The target is the 4-fold beta flower domain-containing protein from the Patescibacteria group.

Target sequence: MAEIEKQINNKNSFFYRSNGYYLGFIKDGFLFDPNGIYLGWLEGKFVWDKRGFFRGVLTSIEDKNYILLEKFSILPTPRSPKTANNVAPLDPPPNIRPINLPVDIVDGFE

Starting nanobody, numbered sequentially along the chain: QVQLAESGGGLVQAGGSLRLSCAASGRTSSLNVMGWFRQAPGKERDFVAGIFLGGGSTYYADSVKGRFTITRDNYKNTLYLQMDSLKPEDTAVYYCKGQNFSESSGLGLRVWGQGTLVTVSS

Backbone model:
């Protein structure tokens, strides 16, 4: 029960690059890379990096999360940075199959 | 379902002014952000100015602040860019863009116009 509940609790917290590689996880509205290093935070679907700049939109495609940015877009104004401590990494999920993005849509984090 | 058509480009001497227009048609109520980009020869498309349609907040690239003014006529569904004190480096194709973009909706509708050429001579 505990191991299944742990995996269920992490199921929708992972996010991926469009090429299918595991990019990080979301915990309590904060984003972390695979090593648990703080990347930024969420406000609704908007993702802000640790310096307060807009990085993209949390987008679900085929039940997988991505952080996507339109390459030439009118961006929301920068925010005052939120801080967070680094955390312990989660057990990494497997990489997934790549997705096709429209030509003007890119991954928001490199 | 949304179309954008720019007009008002042309040749103008440095120090002069032009007003660009962008007529929006179709399901224009689906847009919540509009703006202008430009692409100079040999360069990538750059942001110029934007307006958030709900609150009317405006937003400018540093290179055009104080010289360019973005406005919208909601009755005509037309976006304007007033360009004053024009410089040769303002020479570019100017593109109108519409977006549907919010914390709740995420990525949505995106539409570009075909562009209008502005040439600023010295």

All structures and binding changes described here were computed, and none was measured in the lab.

The first variant had phenylalanine in place of Val33, in the nanobody's CDR1. Scoring placed it far below the baseline, which at this point was the starting design. Val33 had rested against the target's Ile74, whereas the variant could not be placed on the target with any confidence. An aromatic ring probably needed more room than there was beside that isoleucine.

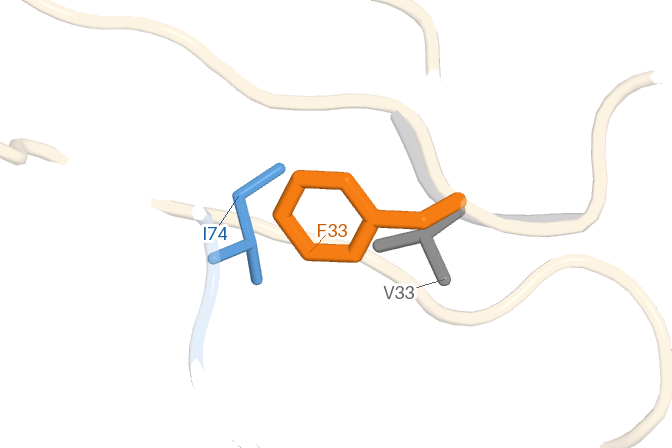
Phenylalanine in place of Val33 near the target's Ile74, with the variant laid onto the earlier pose, the old side chain gray, the new one orange and the target blue. Only one of the repeated predictions is pictured each time, with dashes for its possible hydrogen bonds; the text goes by what most predictions agree on, which may be fewer bonds.

In silico, tyrosine in place of Glu103, in CDR3, lowered affinity. The glutamate had touched the target's Glu43 and Phe46, formed a salt bridge with Arg79 and shared a backbone-to-backbone hydrogen bond with Lys45. Tyrosine lay against Gly44 and Phe46 and made neither polar link. Those links seem to have been worth more than relief from the like charge of Glu43.

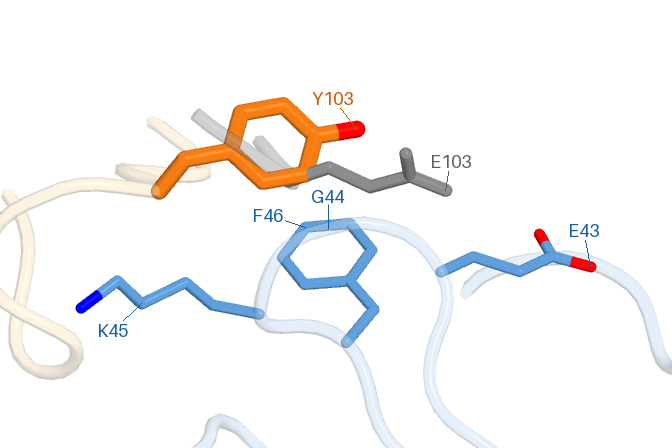
Tyrosine in place of Glu103 with the target's Glu43, Gly44, Lys45 and Phe46, the old binder laid onto the new pose.

What glutamate in place of Ser102 did to predicted binding was weaken it. Both side chains at this CDR3 position only grazed the target's Phe46, so the new charge found no partner. Elsewhere, the binder's Tyr59 left the target's Thr77, and Glu103 drew away from Phe46 and Glu43. A second acid next to Glu103 may have unsettled the loop.

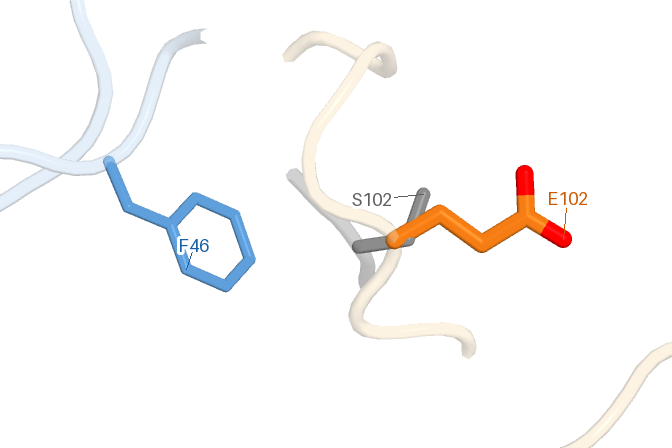
Glutamate in place of Ser102, beside the target's Phe46.

Scoring of leucine in place of Glu103 put it below the baseline. Leucine kept the contact with the target's Phe46 but gave up Glu43, the Arg79 salt bridge and the backbone bond to Lys45. As with tyrosine, nonpolar contact apparently could not make up for the polar ties.

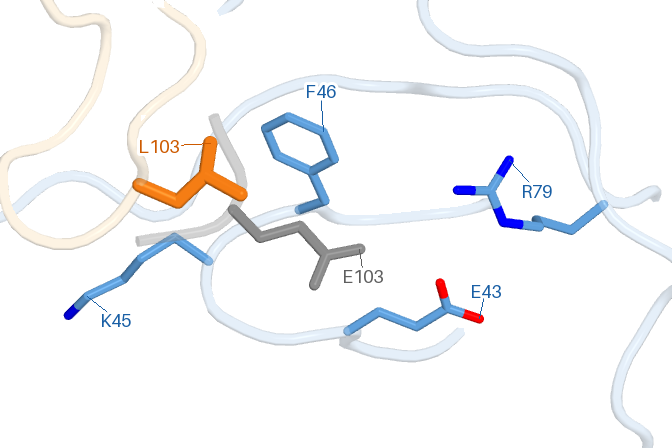
Leucine in place of Glu103, with the target's Glu43, Lys45, Phe46 and Arg79.

In silico, arginine in place of Ser105, also in CDR3, left affinity about the same. Serine had only brushed the target's Lys45, and arginine did no more. A long, charged side chain making so little difference suggests that this position faced mostly solvent. The baseline kept its serine.

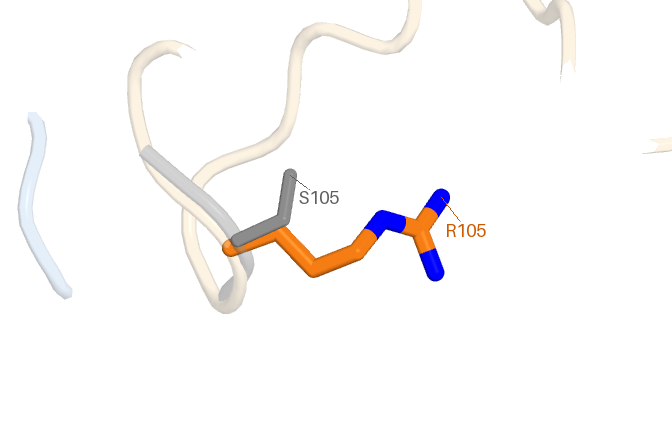
Arginine in place of Ser105, with no target residue near enough to be drawn.

The predicted effect of proline in place of Leu107 was to weaken binding greatly. This CDR3 leucine had sat on a hydrophobic patch formed by the target's Val57 and Leu68, and with proline no reliable complex emerged. Proline has less reach, restricts the backbone and lacks an amide hydrogen, so it may have cost both the contact and the shape of the loop.

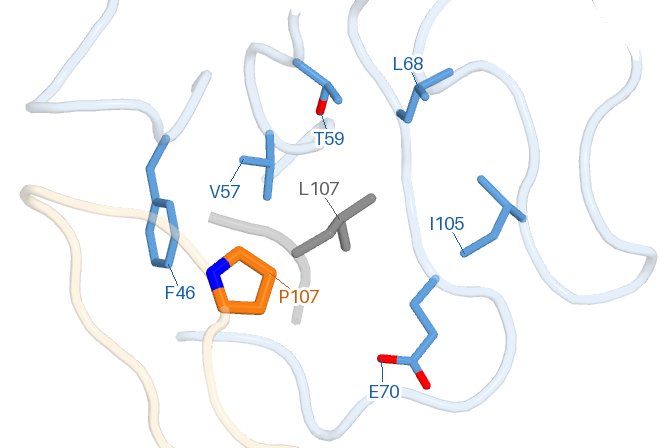
Proline in place of Leu107, with target residues including Phe46, Val57, Leu68 and Ile105.

Leucine in place of Gly50, in CDR2, scored far below the baseline. The glycine had been just within reach of the target's Ile74, and the variant had no dependable binding position. Slight contact need not mean spare room: the absence of a side chain here may have been what let Ile74 settle in.

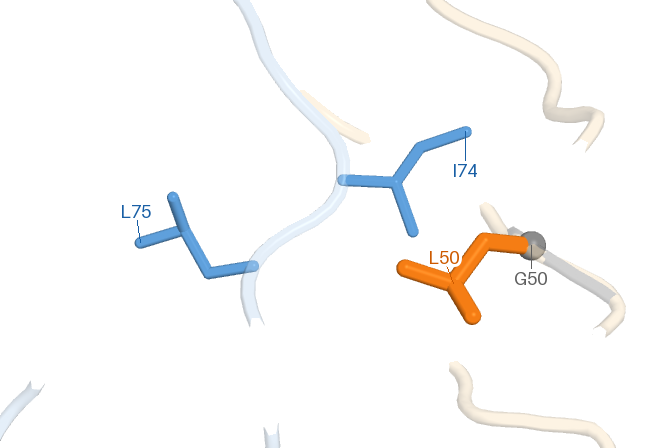
Leucine in place of Gly50 near the target's Ile74 and Leu75, with the variant laid onto the earlier pose.

In silico, glutamate in place of Gln99, in CDR3, lowered affinity sharply. Gln99 had leaned on the target's Ile74 and hydrogen-bonded to its backbone, while the variant's placement was too uncertain to interpret. Glutamate has nearly the same shape but normally cannot donate a hydrogen bond, and it would bring a negative charge to a largely nonpolar spot. Either could explain the drop.

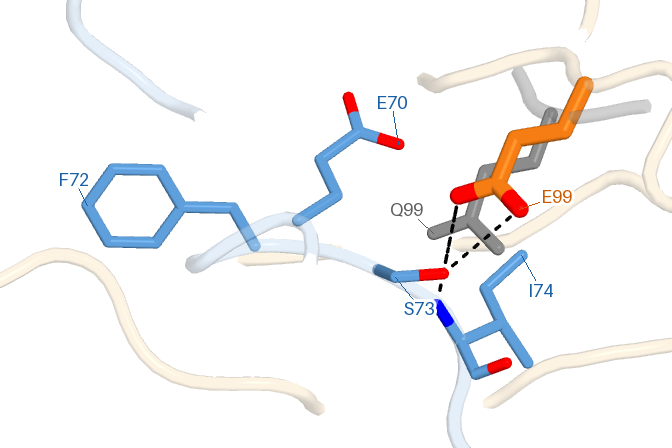
Glutamate in place of Gln99, with the target's Glu70, Phe72, Ser73 and Ile74.

What histidine in place of Gln99 did to modelled binding was weaken it severely, again leaving no trustworthy complex. Histidine can donate a hydrogen bond, but from a rigid ring with different reach. Together, the two substitutions suggest that the link to the target's Ile74 backbone needed both the chemistry and the geometry of glutamine's amide.

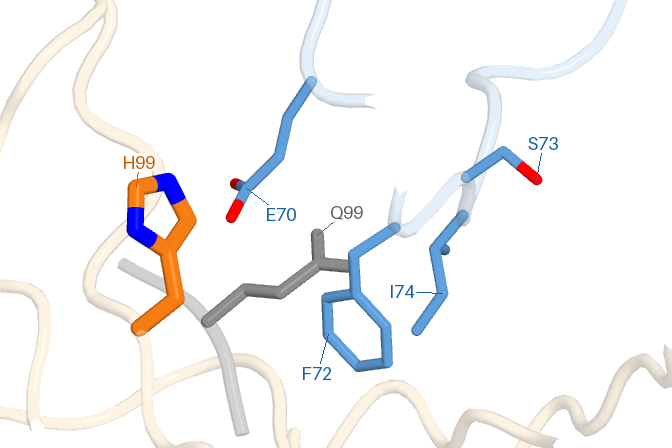
Histidine in place of Gln99, with the target's Glu70, Phe72, Ser73 and Ile74.

Scoring put arginine in place of Gly106 far below the baseline. This CDR3 glycine had skimmed the target's Lys45 and Val57, and the variant found no convincing way to sit on the target. The loop may have needed glycine's small size or its backbone freedom here, and a positive charge near Lys45 was unlikely to help.

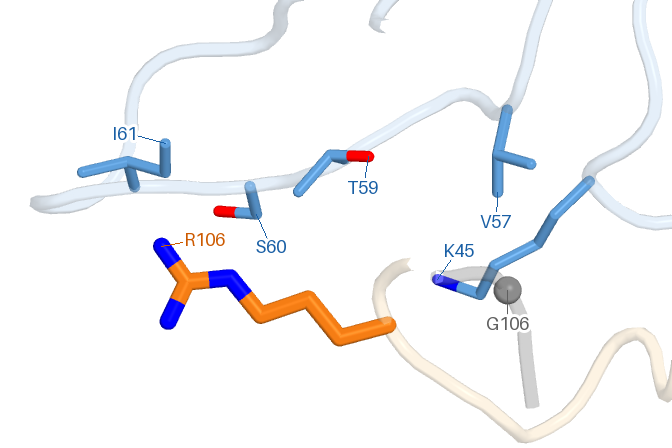
Arginine in place of Gly106, with target residues including Lys45, Val57 and Thr59.

In silico, alanine in place of Val33 raised affinity, and this variant became the baseline. Alanine still touched the target's Ile74, although the binder's Phe47 lost its contact with Ile74 and Phe101 lost its contact with the target's Phe46. Those changes do not explain a gain. Given the phenylalanine result, the likeliest reading is that space at position 33 was tight and a smaller side chain let Ile74 sit more comfortably.

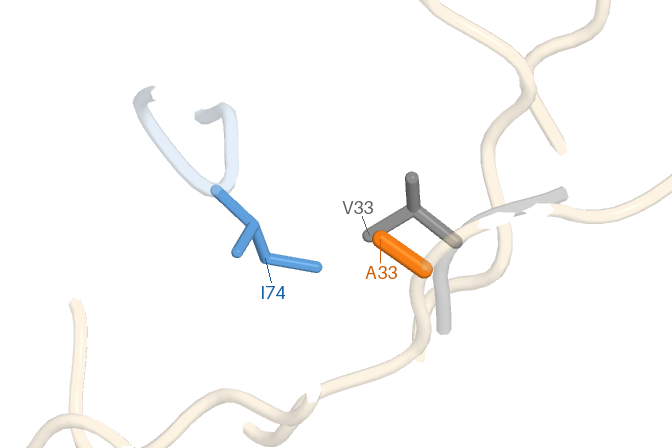
Alanine in place of Val33, beside the target's Ile74.

On the Ala33 baseline, leucine in place of Lys97 was predicted to weaken binding. The lysine, at the base of CDR3, had formed a salt bridge with the target's Glu70 and a hydrogen bond to the backbone of Phe72. Leucine could make neither and touched Ile74 instead. The binder's Arg110 picked up a bond to the Phe72 backbone but lost its salt bridge with Asp104, while Phe37 left Ile74 and Phe101 regained the target's Phe46. The reshuffling apparently did not replace lysine's two polar links.

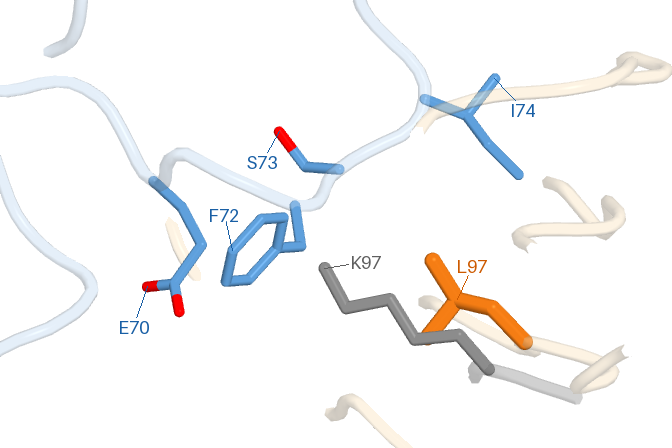
Leucine in place of Lys97, with the target's Glu70, Phe72, Ser73 and Ile74.

Aspartate in place of Glu103 scored below the baseline. Here the glutamate had no Arg79 salt bridge to lose, but it still touched the target's Glu43 and Phe46 and held the backbone bond to Lys45. Aspartate, one carbon shorter, merely rested against Lys45. The binder's Leu107 also left Val57, although Phe101 returned to Phe46. Charge alone was evidently not enough. All three replacements lost the Lys45 backbone bond, which suggests that glutamate helped hold the loop in position for it.

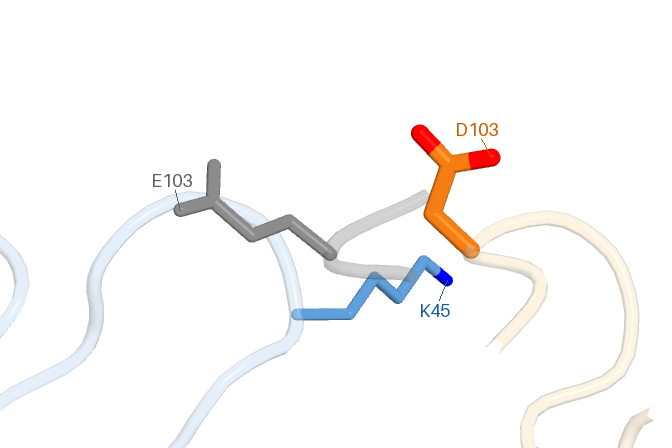
Aspartate in place of Glu103 beside the target's Lys45, the old binder laid onto the new pose.

In silico, leucine in place of Phe101, in CDR3, raised affinity by a large margin, and it was carried forward alongside Ala33. In the Ala33 baseline, the phenyl ring had lain against the target's Glu70 and Ser73, polar partners for a nonpolar group. Leucine instead nestled among Phe46, Phe54 and Pro76. Phenylalanine had reached that same cluster in the starting design, so the advantage was probably a better fit for the smaller, branched side chain.

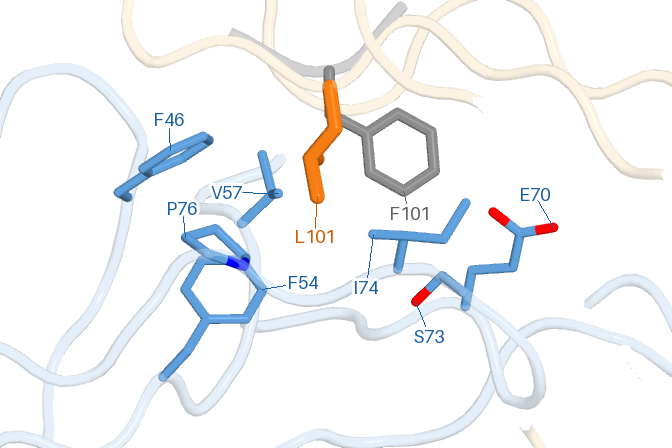
Leucine in place of Phe101, with target residues including Phe46, Phe54, Glu70, Ser73 and Pro76.

What tyrosine in place of Gly106 did to predicted binding was weaken it greatly, relative to the baseline with Ala33 and Leu101. Where glycine had hardly met the target, tyrosine pressed against its Val57, Leu68 and Ile105. However, the binder's Glu103 lost its contact with Glu43 and its backbone bond to Lys45. As with arginine, a bulky residue probably disturbed the loop, and the added hydrophobic contact did not pay for it.

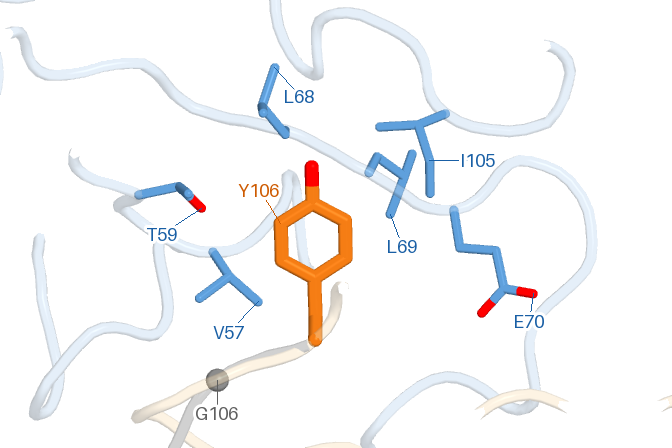
Tyrosine in place of Gly106 with target residues including Val57, Leu68 and Ile105, the old binder laid onto the new pose.

Scoring of tyrosine in place of Leu101 placed it below the baseline. Tyrosine kept the target's Phe46 but left Phe54 and Pro76, lying against Glu70 and Ser73 much as phenylalanine had in the Ala33 design. It also hydrogen-bonded to Glu70. That new bond seems to have been worth less than a snug fit in the hydrophobic cluster.

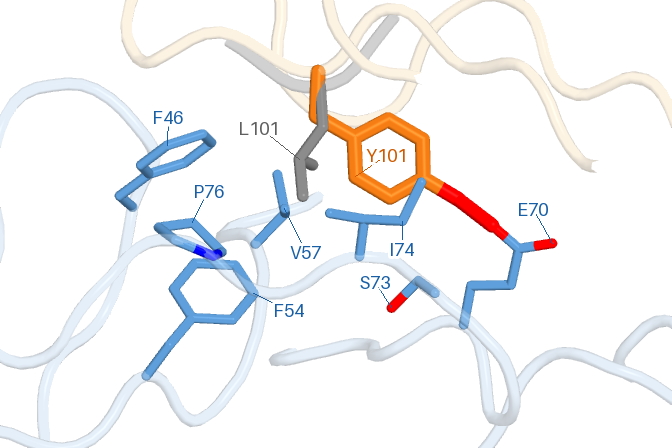
Tyrosine in place of Leu101, with target residues including Phe46, Phe54, Glu70, Ser73 and Pro76.

In silico, tyrosine in place of Lys97 lowered affinity steeply. Lysine had tied the binder to the target's Glu70 and the Phe72 backbone, and with tyrosine no credible complex was obtained. Like leucine, it removed the positive charge, and its rigid ring may also have crowded the stretch from Phe72 to Ile74.

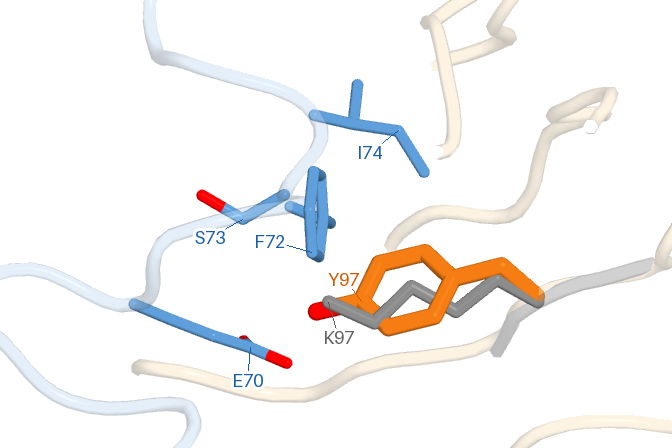
Tyrosine in place of Lys97 with the target's Glu70, Phe72, Ser73 and Ile74, the variant laid onto the earlier pose.

The best design overall had alanine in place of Val33 and leucine in place of Phe101. It was predicted to bind far better than the starting nanobody, with moderate confidence in the modelled interface.

Final sequence: QVQLAESGGGLVQAGGSLRLSCAASGRTSSLNAMGWFRQAPGKERDFVAGIFLGGGSTYYADSVKGRFTITRDNYKNTLYLQMDSLKPEDTAVYYCKGQNLSESSGLGLRVWGQGTLVTVSS

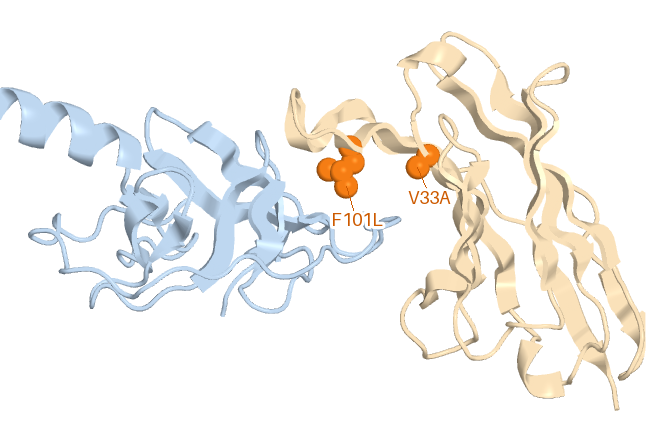
The whole final complex, with the target pale blue, the binder pale orange and the side chains that differ from the start as orange spheres.

The predictions favor a binder that cradles the target's Phe72 and Ile74 without crowding them. The nanobody's framework residues Phe37, Glu44, Arg45 and Trp112 surrounded Phe72, while Ala33, Phe37, Phe52 and Gln99 met Ile74. Near Ile74, small residues were preferred: alanine at binder position 33 and glycine at 50. The target's Phe46, Phe54 and Pro76 were best served by leucine at 101, and leucine at 107 covered Val57.

The favored polar residues were specific: lysine at 97 for the target's Glu70 and the Phe72 backbone, glutamine at 99 for the Ile74 backbone, and glutamate at 103, where the loop paired with the Lys45 backbone and reached Arg79. The binder's Arg110 added salt bridges to Glu70 and Asp104, and Glu44 one to Lys71, although neither was varied. Position 105 tolerated arginine without benefit.

The predictions argue against bulk at binder positions 33, 50 and 106, aromatic rings at 101, proline at 107 and an extra acid at 102. They also argue against giving up the polar links at 97, 99 and 103, whether for hydrophobic contact or for a closely related side chain.